# Nanobody design review: PGAM5

The target is the mitochondrial serine/threonine-protein phosphatase PGAM5.

Target sequence: MKNDNRSPEFLLNAKKYDKASDAEKKKMDEEVKATATRHIILIRHGQYVMDSEKKNLTPLGREQAALVGKRLADSGLKFDGLVMSTMARATETAEIILERMPELKRISCSLLEEGPPYPPVPAVDHWKPPHSEFFSESARIESAFRRHIHRAPPSQKEDSHEIIVCHANVIRYFVCRYVPTSWLIC

Starting nanobody: EVQLQASGGGLVQAGGSLRLSCAASGSLSSYNVLAWYRQSPGKERELVAKSFNDYIRYADSVKGRFTISNDAAKNTVDLQMNSLKPEDTAVYYCNAYSYGTDSRPGPSKAVWGQGTQVTVSS

Predicted complex (target, then binder):
């Protein structure tokens, strides 16, 4: 099953589309068709201090982020943007990566924050949040998916390489949502 | 729009000190990151020091020798440079930037100061 999540730029005038003839609808569909590819690079934040108030990266976590930044900078790819989760550990990871790409556009997005979109598999006996938390977190993370994981807008004529720095559960959700053949395991 | 002006560079002997200052034309409170970068001829611009969310990061090559600080009253971001080495010779740039947000997504806003030359002689 393929990802058919369209760019927000695809939101056609619904009234005009609903009233259009079949020929007009076909022309309108062609005008919003993607012609470029977005290459999304998902990066999990580095190791962090779980039992501190700020939950910043450990020294090892900062080294992990620096190595990723070096690898990306040395890849020969031209990156078009970076989006980071608002949580301290993800922001710190992203800022370390950005040291090698100081002019790269960047956005902070709270929809990318860590959370449990569904119960863990296998079950964790000492951790049983209420079911309402899974519902609300899955909705938030689905919103992040639709915001960031979509086909290129029609206005984009060249392929892009885009970086997202976030968290394990969010990445797992995105991968399973994008390639649904494995969603039962997620 | 905030404008940044770096100053305080000059010629200094190895082992000496300099204090760079980056004056802002307006408040820096809306910026997420304040930083100093440097660039030697034929090389890419590299981070020297950055401050974000009360956290400070230094390049490995300058740790223990350089200190970034800000002065809200003077609206400046300073870089104290001690124990200077010839390899610290570069043009130094200050930088401030803010992120877009998910409620107002848009390109990041970055402001760069004009550079100030630091030359360290042996």
């Amino acid at each position: 099953m393929k990802n058919d999540n369209r760019s927000p730029e695809f939101l056609l005038n619904a009234k005009k589309y609903d009233k259009a003839s079949d020929a007009e609808k076909k022309k309108m569909d062609e005008e919003v068709k993607a012609t470029a590819t977005r290459h999304i690079i998902l990066i999990r934040h580095g190791q962090y201090v779980m039992d501190s108030e700020k939950k910043n990266l450990t020294p090892l976590g900062r080294e992990q982020a620096a190595l990723v930044g070096k690898r990306l900078a040395d890849s020969g790819l031209k990156f078009d943007g970076l989006v980071m989760s608002t949580m301290a550990r993800a922001t710190e990871t992203a800022e370390i990566i950005l040291e090698r790409m100081p002019e790269l556009k960047r956005i902070s997005c709270s929809l990318l924050e860590e959370g449990p979109p569904y119960p863990p598999v296998p079950a964790v006996d000492h951790w049983k949040p209420p079911h309402s938390e899974f519902f609300s977190e899955s909705a938030r993370i689905e919103s992040a998916f639709r915001r960031h994981i979509h086909r290129a807008p029609p206005s984009q004529k060249e392929d892009s390489h885009e970086i997202i720095v976030c968290h394990a559960n969010v990445i797992r959700y995105f991968v399973c949502r994008y390639v649904p053949t494995s969603w039962l395991i997620c | 729009e905030v404008q940044l002006q770096a100053s305080g560079g000059g010629l200094v002997q190895a082992g000496g000190s300099l204090r760079l200052s980056c004056a802002a034309s307006g408040s820096l409170s809306s910026y997420n990151v304040l930083a100093w970068y440097r660039q030697s001829p034929g090389k890419e611009r590299e981070l020297v020091a950055k401050s974000f969310n009360d956290y400070i990061r230094y390049a490995d090559s300058v740790k223990g020798r350089f200190t970034i600080s800000n002065d809200a009253a003077k609206n400046t971001v300073d870089l104290q440079m001690n124990s200077l080495k010839p390899e610290d010779t570069a043009v130094y740039y200050c930088n401030a930037y803010s992120y877009g947000t998910d409620s107002r997504p848009g390109p990041s806003k970055a402001v760069w100061g004009q550079g100030t030359q630091v030359t360290v002689s042996s």

All structures and binding outcomes here are predictions from modeled interfaces, not measurements.

## CDR3 at position 99

The first variant carries Y99R in the binder's CDR3 (numbering is sequential along each chain). It is predicted to bind far worse than the starting design, which serves as the reference. Binder Y99 lies against target M84, E95, R106, I107 and S108 and hydrogen-bonds to E95. Arginine might pair with that glutamate, but it gives up the ring and brings positive charge near target R106. The variant cannot be placed reliably on the target, so this explanation is an inference from the old contacts.

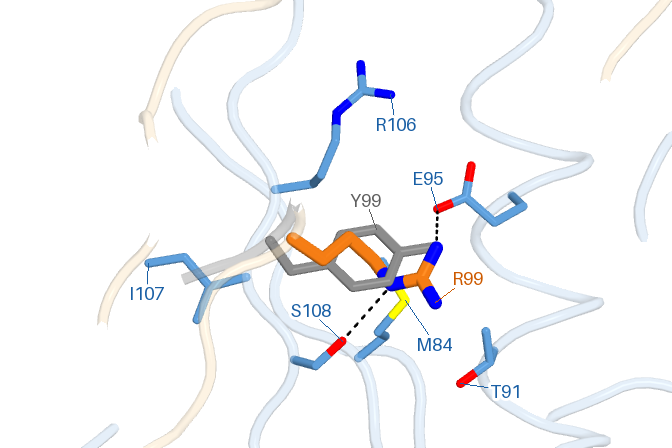
Y99R, with the old side chain gray, the new one orange, and target residues including M84, E95 and R106 blue. Each close-up shows one of several predicted models, with close polar atoms joined by dashes; a bond that most other predictions lack is treated as absent in the text.

Combining Y99F, G106A and S108T is predicted to destabilize the complex severely. Phenylalanine lacks the hydroxyl that bonds to target E95, alanine restricts a glycine that only grazes target I107, and threonine adds a branch where binder S108 meets target K105 and bonds to the R106 backbone. No dependable structure emerges, and the three effects cannot be separated.

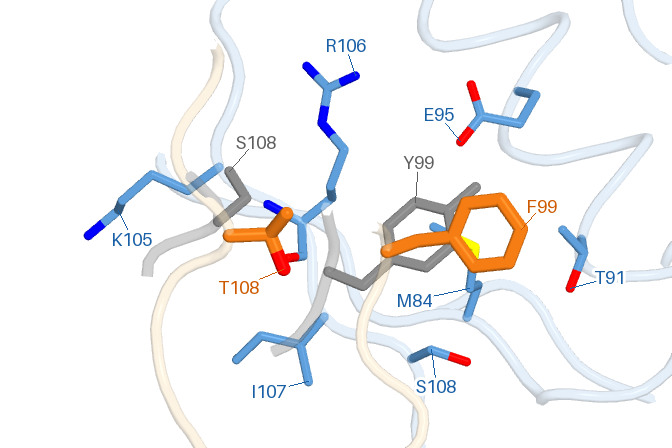
Y99F and S108T, laid onto the reference pose, near target M84, E95, K105 and R106.

## CDR2 and the target helices

With Y55K, R57K and T101S, the nanobody is predicted to bind much worse. In the reference, binder Y55 touches and hydrogen-bonds to target R62 and E92, binder R57 rests on target I96 and forms a salt bridge with E99, and binder T101 brushes target S108. The new arrangement is uncertain, but the result suggests that positive charge alone does not satisfy this glutamate-rich surface.

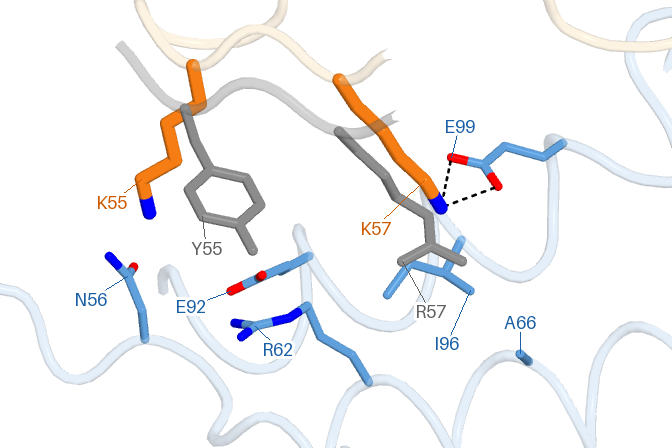
Y55K and R57K beside target R62, E92, I96 and E99.

R57H on its own is predicted to destabilize the complex. Histidine is shorter than arginine and mostly neutral, so it probably cannot both cover target I96 and pair with E99, although its placement is unresolved.

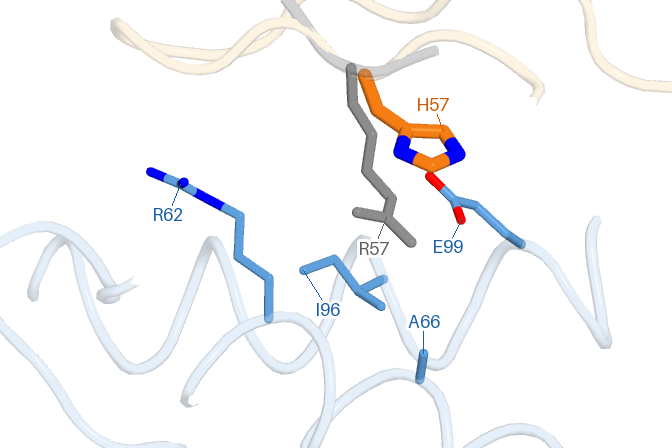
R57H with target R62, A66, I96 and E99.

## The surface around target E95 and R106

A variant bearing D54A, Y97F and G106P is predicted to bind worse. Binder Y97 hydrogen-bonds to target E95 and R106, which a phenylalanine side chain cannot do. Binder D54 and G106 only skim target K54 and I107, respectively, though proline could reshape CDR3. Without a trustworthy model of this complex, the cause stays open.

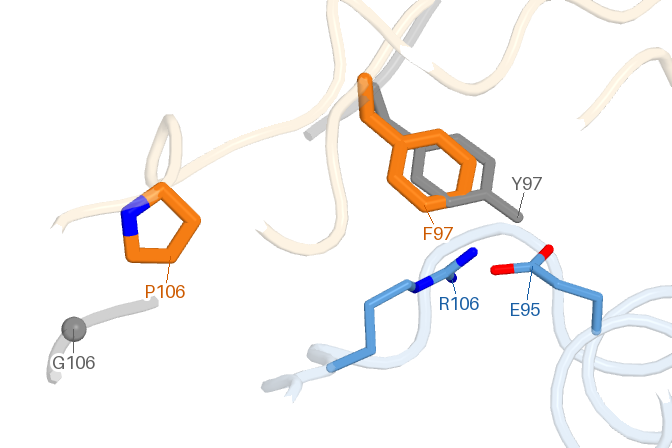
Y97F and G106P, superimposed on the reference pose, with target E95 and R106.

The single mutation S108D is predicted to destabilize the complex greatly. The binder's serine sits against target K105 and R106 and bonds to the R106 backbone. An acid might seem suited to these basic neighbors, yet no reliable binding mode appears, and the old contacts do not explain so large a loss.

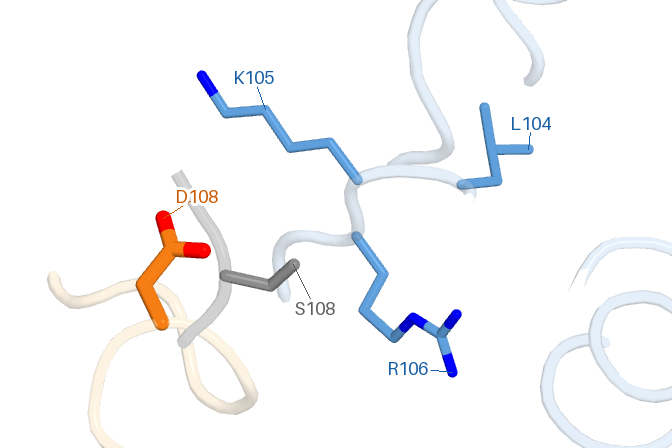
S108D next to target L104, K105 and R106.

N53F, R57K and G100K together yield a nanobody predicted to bind far worse. Binder N53 makes only glancing contact with target T91, while binder G100 shares a backbone hydrogen bond with target S108. Large side chains may not fit at these sites, and lysine may replace arginine poorly against target E99. The modeled geometry is too uncertain to decide.

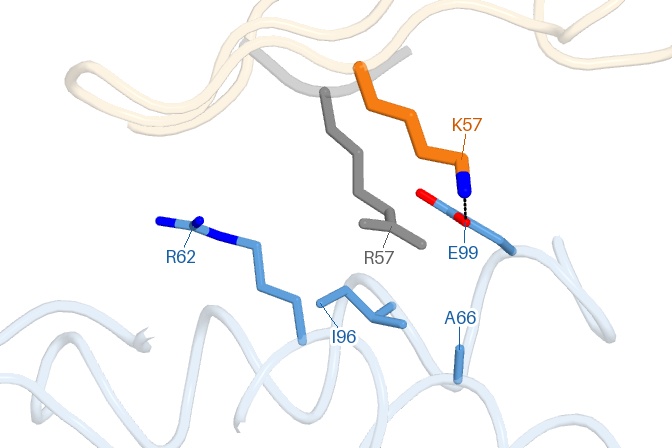
R57K among target R62, A66, I96 and E99.

Next come K50S, G106Y and S108Y, which are predicted to destabilize the complex strongly. Binder K50 holds target E95 through both a salt bridge and a hydrogen bond to its backbone, and serine has neither the charge nor the reach. The tyrosines may also crowd the region around target K105 and R106, though their contacts are unknown.

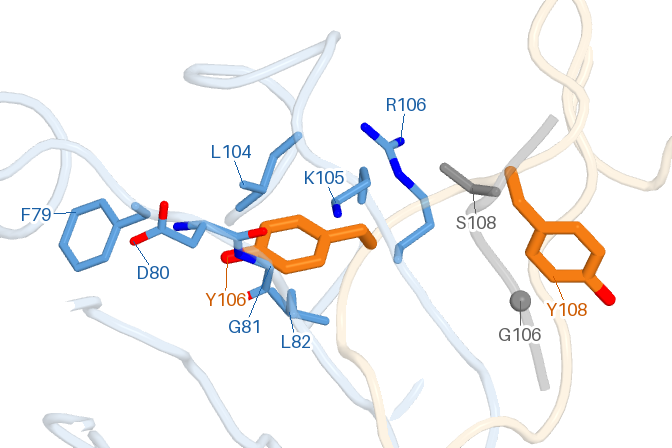
G106Y and S108Y, laid onto the reference pose, near target residues including L104, K105 and R106.

## CDR2 and CDR3 across the site

The variant with F52M, R57S and D102G is predicted to bind much worse. It removes the binder's ring over target E92 and E95, its salt bridge to target E99, and the carboxylate through which D102 can hydrogen-bond to target S110. Any of these losses could matter, and there is no credible bound structure to consult.

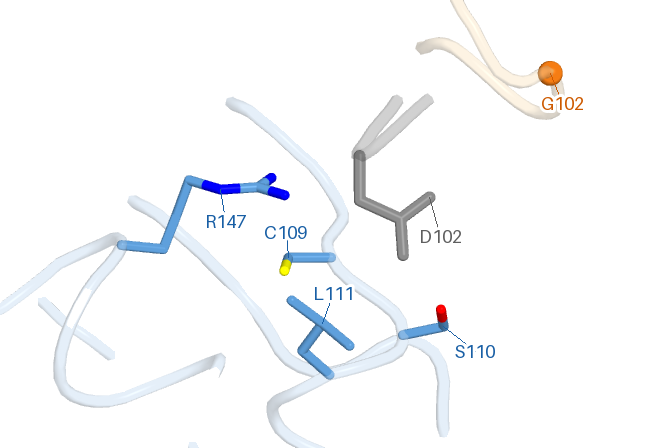
D102G, superimposed on the reference pose, with target C109, S110, L111 and R147.

A large destabilization is predicted for R57N, Y97R and D102Q. The amides remove the binder's charges facing target E99 and S110, and the new arginine could be repelled by target R106. These remain possibilities, since the variant's position on the target is unclear.

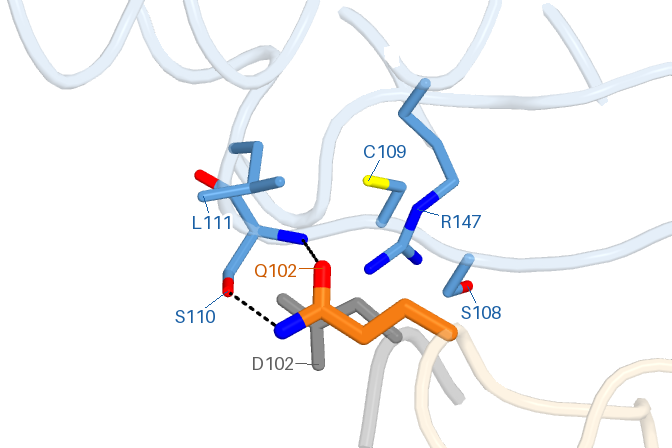
D102Q near target S108, C109, S110 and R147.

Introducing R57W, Y97H and G106V is predicted to make binding far worse. Tryptophan cannot form the salt bridge to target E99, histidine may fall short of tyrosine's partners, target E95 and R106, and valine limits loop flexibility. Again, the new contacts cannot be established.

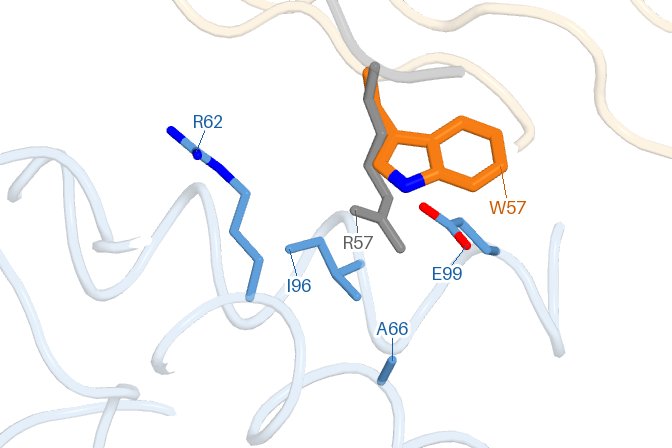
R57W alongside target R62, A66, I96 and E99.

F52I alone is predicted to bind worse. Binder F52 lies over target E92 and E95, where a flat ring may cover the glutamates' methylene groups better than a branched side chain does. The isoleucine's own fit is unresolved, and the starting design is still the reference.

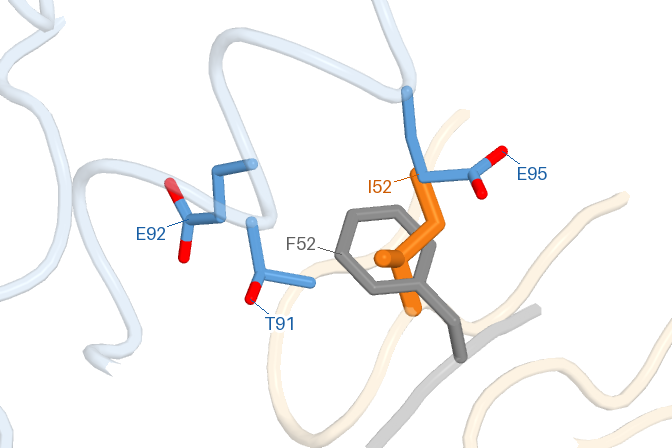
F52I with target T91, E92 and E95.

S108N, in CDR3, is predicted to stabilize the complex substantially. Asparagine keeps the contact with target K105 but loses serine's contacts with R106. Elsewhere, binder Y37 gains a hydrogen bond to the target E99 backbone, binder K50 settles against target E95, and binder D102 pairs backbone to backbone with target S108. The benefit may therefore come from how the whole nanobody sits, as the local contacts do not account for it. This variant becomes the reference.

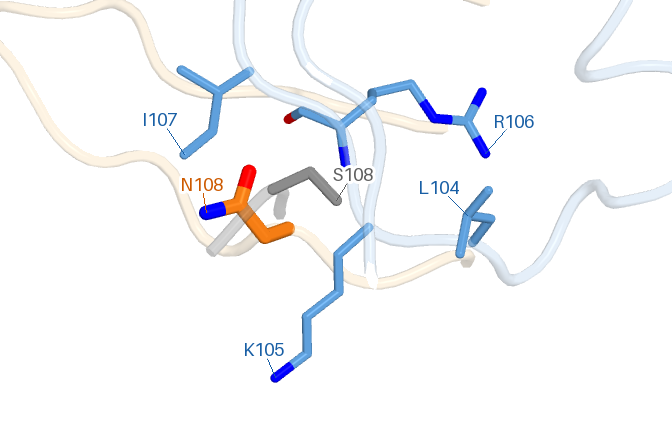
S108N beside target L104, K105, R106 and I107.

On that background, F52L is predicted to bind far worse. Leucine touches target T91 and E95, whereas phenylalanine covers E92 and E95. The bond from binder Y37 to target E99 disappears, as do the backbone bonds from binder G100 and D102 to target S108. Taken with F52I, this suggests that the ring helps position the wider interface.

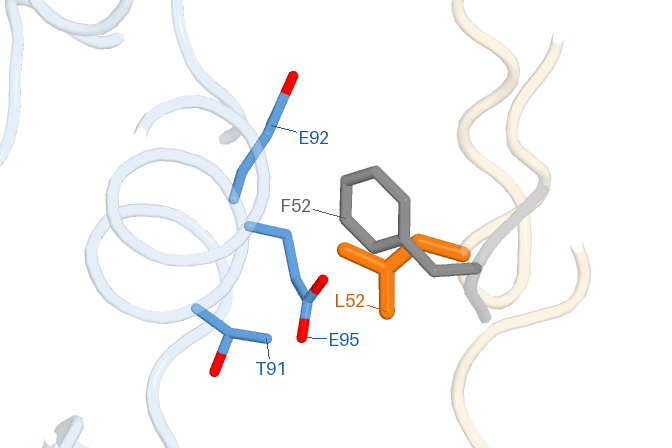
F52L near target T91, E92 and E95.

Together, F52Y, Y97F and D102E are predicted to destabilize the complex sharply. Binder Y52 keeps the same partners, while F97 still touches target R106 but loses the hydrogen bond to its backbone. Binder E102 retains aspartate's contacts and also reaches target R147, and binder Y99 and G100 gain bonds to target E95 and R106, respectively. These mostly added contacts do not explain the outcome.

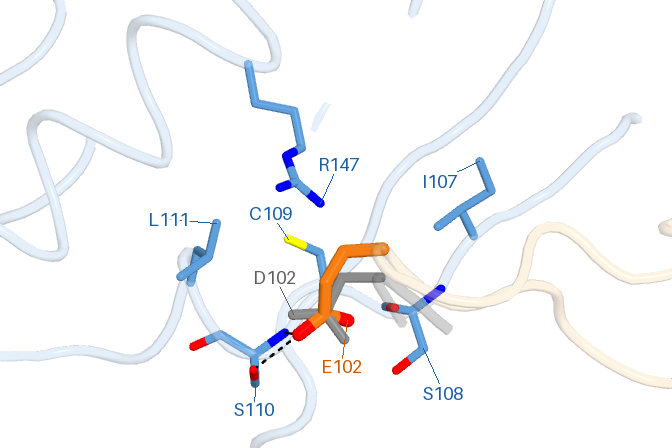
D102E among target S108, C109, S110 and R147.

A variant combining Y55L, D102P and A110N is predicted to bind better. Binder L55 gives up tyrosine's hydrogen bonds to target R62 and E92 and rests against N56 and E92. Binder P102 exchanges aspartate's hydrogen bonds for packing against target T86, S108 and S110, and may stiffen CDR3. Binder N110 hydrogen-bonds to target E103, which alanine hardly reaches.

Elsewhere, binder Y99 bonds to target E95 and binder T101 meets target S108, while binder G100 loses its backbone bond and W112 its packing against target E103. No mutation can be credited individually, and all three are carried forward.

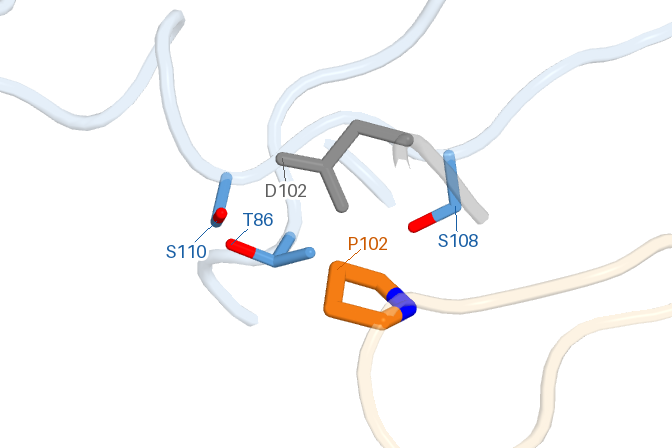
D102P, with the previous binder laid onto the new pose, beside target T86, S108 and S110.

## The whole interface

The best design carries Y55L, D102P, S108N and A110N. It is predicted to bind far better than the starting nanobody, and its interface is modeled with confidence.

Final sequence: EVQLQASGGGLVQAGGSLRLSCAASGSLSSYNVLAWYRQSPGKERELVAKSFNDLIRYADSVKGRFTISNDAAKNTVDLQMNSLKPEDTAVYYCNAYSYGTPSRPGPNKNVWGQGTQVTVSS

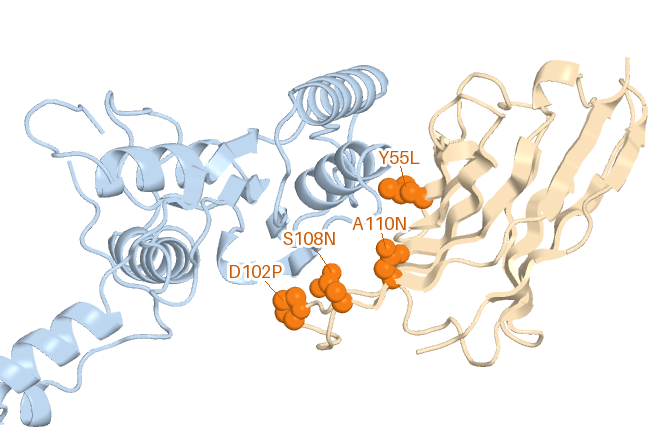
The final complex, with the target pale blue, the binder pale orange, and the side chains from Y55L, D102P, S108N and A110N as orange spheres.

Against the target helix bearing E92, E95 and E99, the predictions favor long basic side chains and an aromatic ring: binder K50 for E95, R57 for I96 and E99, and F52 over E92 and E95. Single mutations support F52 and R57, while K50 is changed only in combination. Binder framework residues Y37, L47 and W112 extend the interface across target E99, P102 and E103.

In CDR3, the predictions favor tyrosine at 99, between target M84, E95 and R106, and, less directly, at 97. Asparagine at binder 108 is the only isolated gain, and in the final model it touches target K105 and bonds to the R106 backbone. Binder L55, P102 and N110 are favored as a set, offering compact nonpolar packing and a polar partner for target E103.

The predictions argue against branched aliphatic residues at binder 52, histidine at 57, arginine at 99 and aspartate at 108. A nearby opposite charge or an extra hydrogen bond is not enough to expect better binding to this target.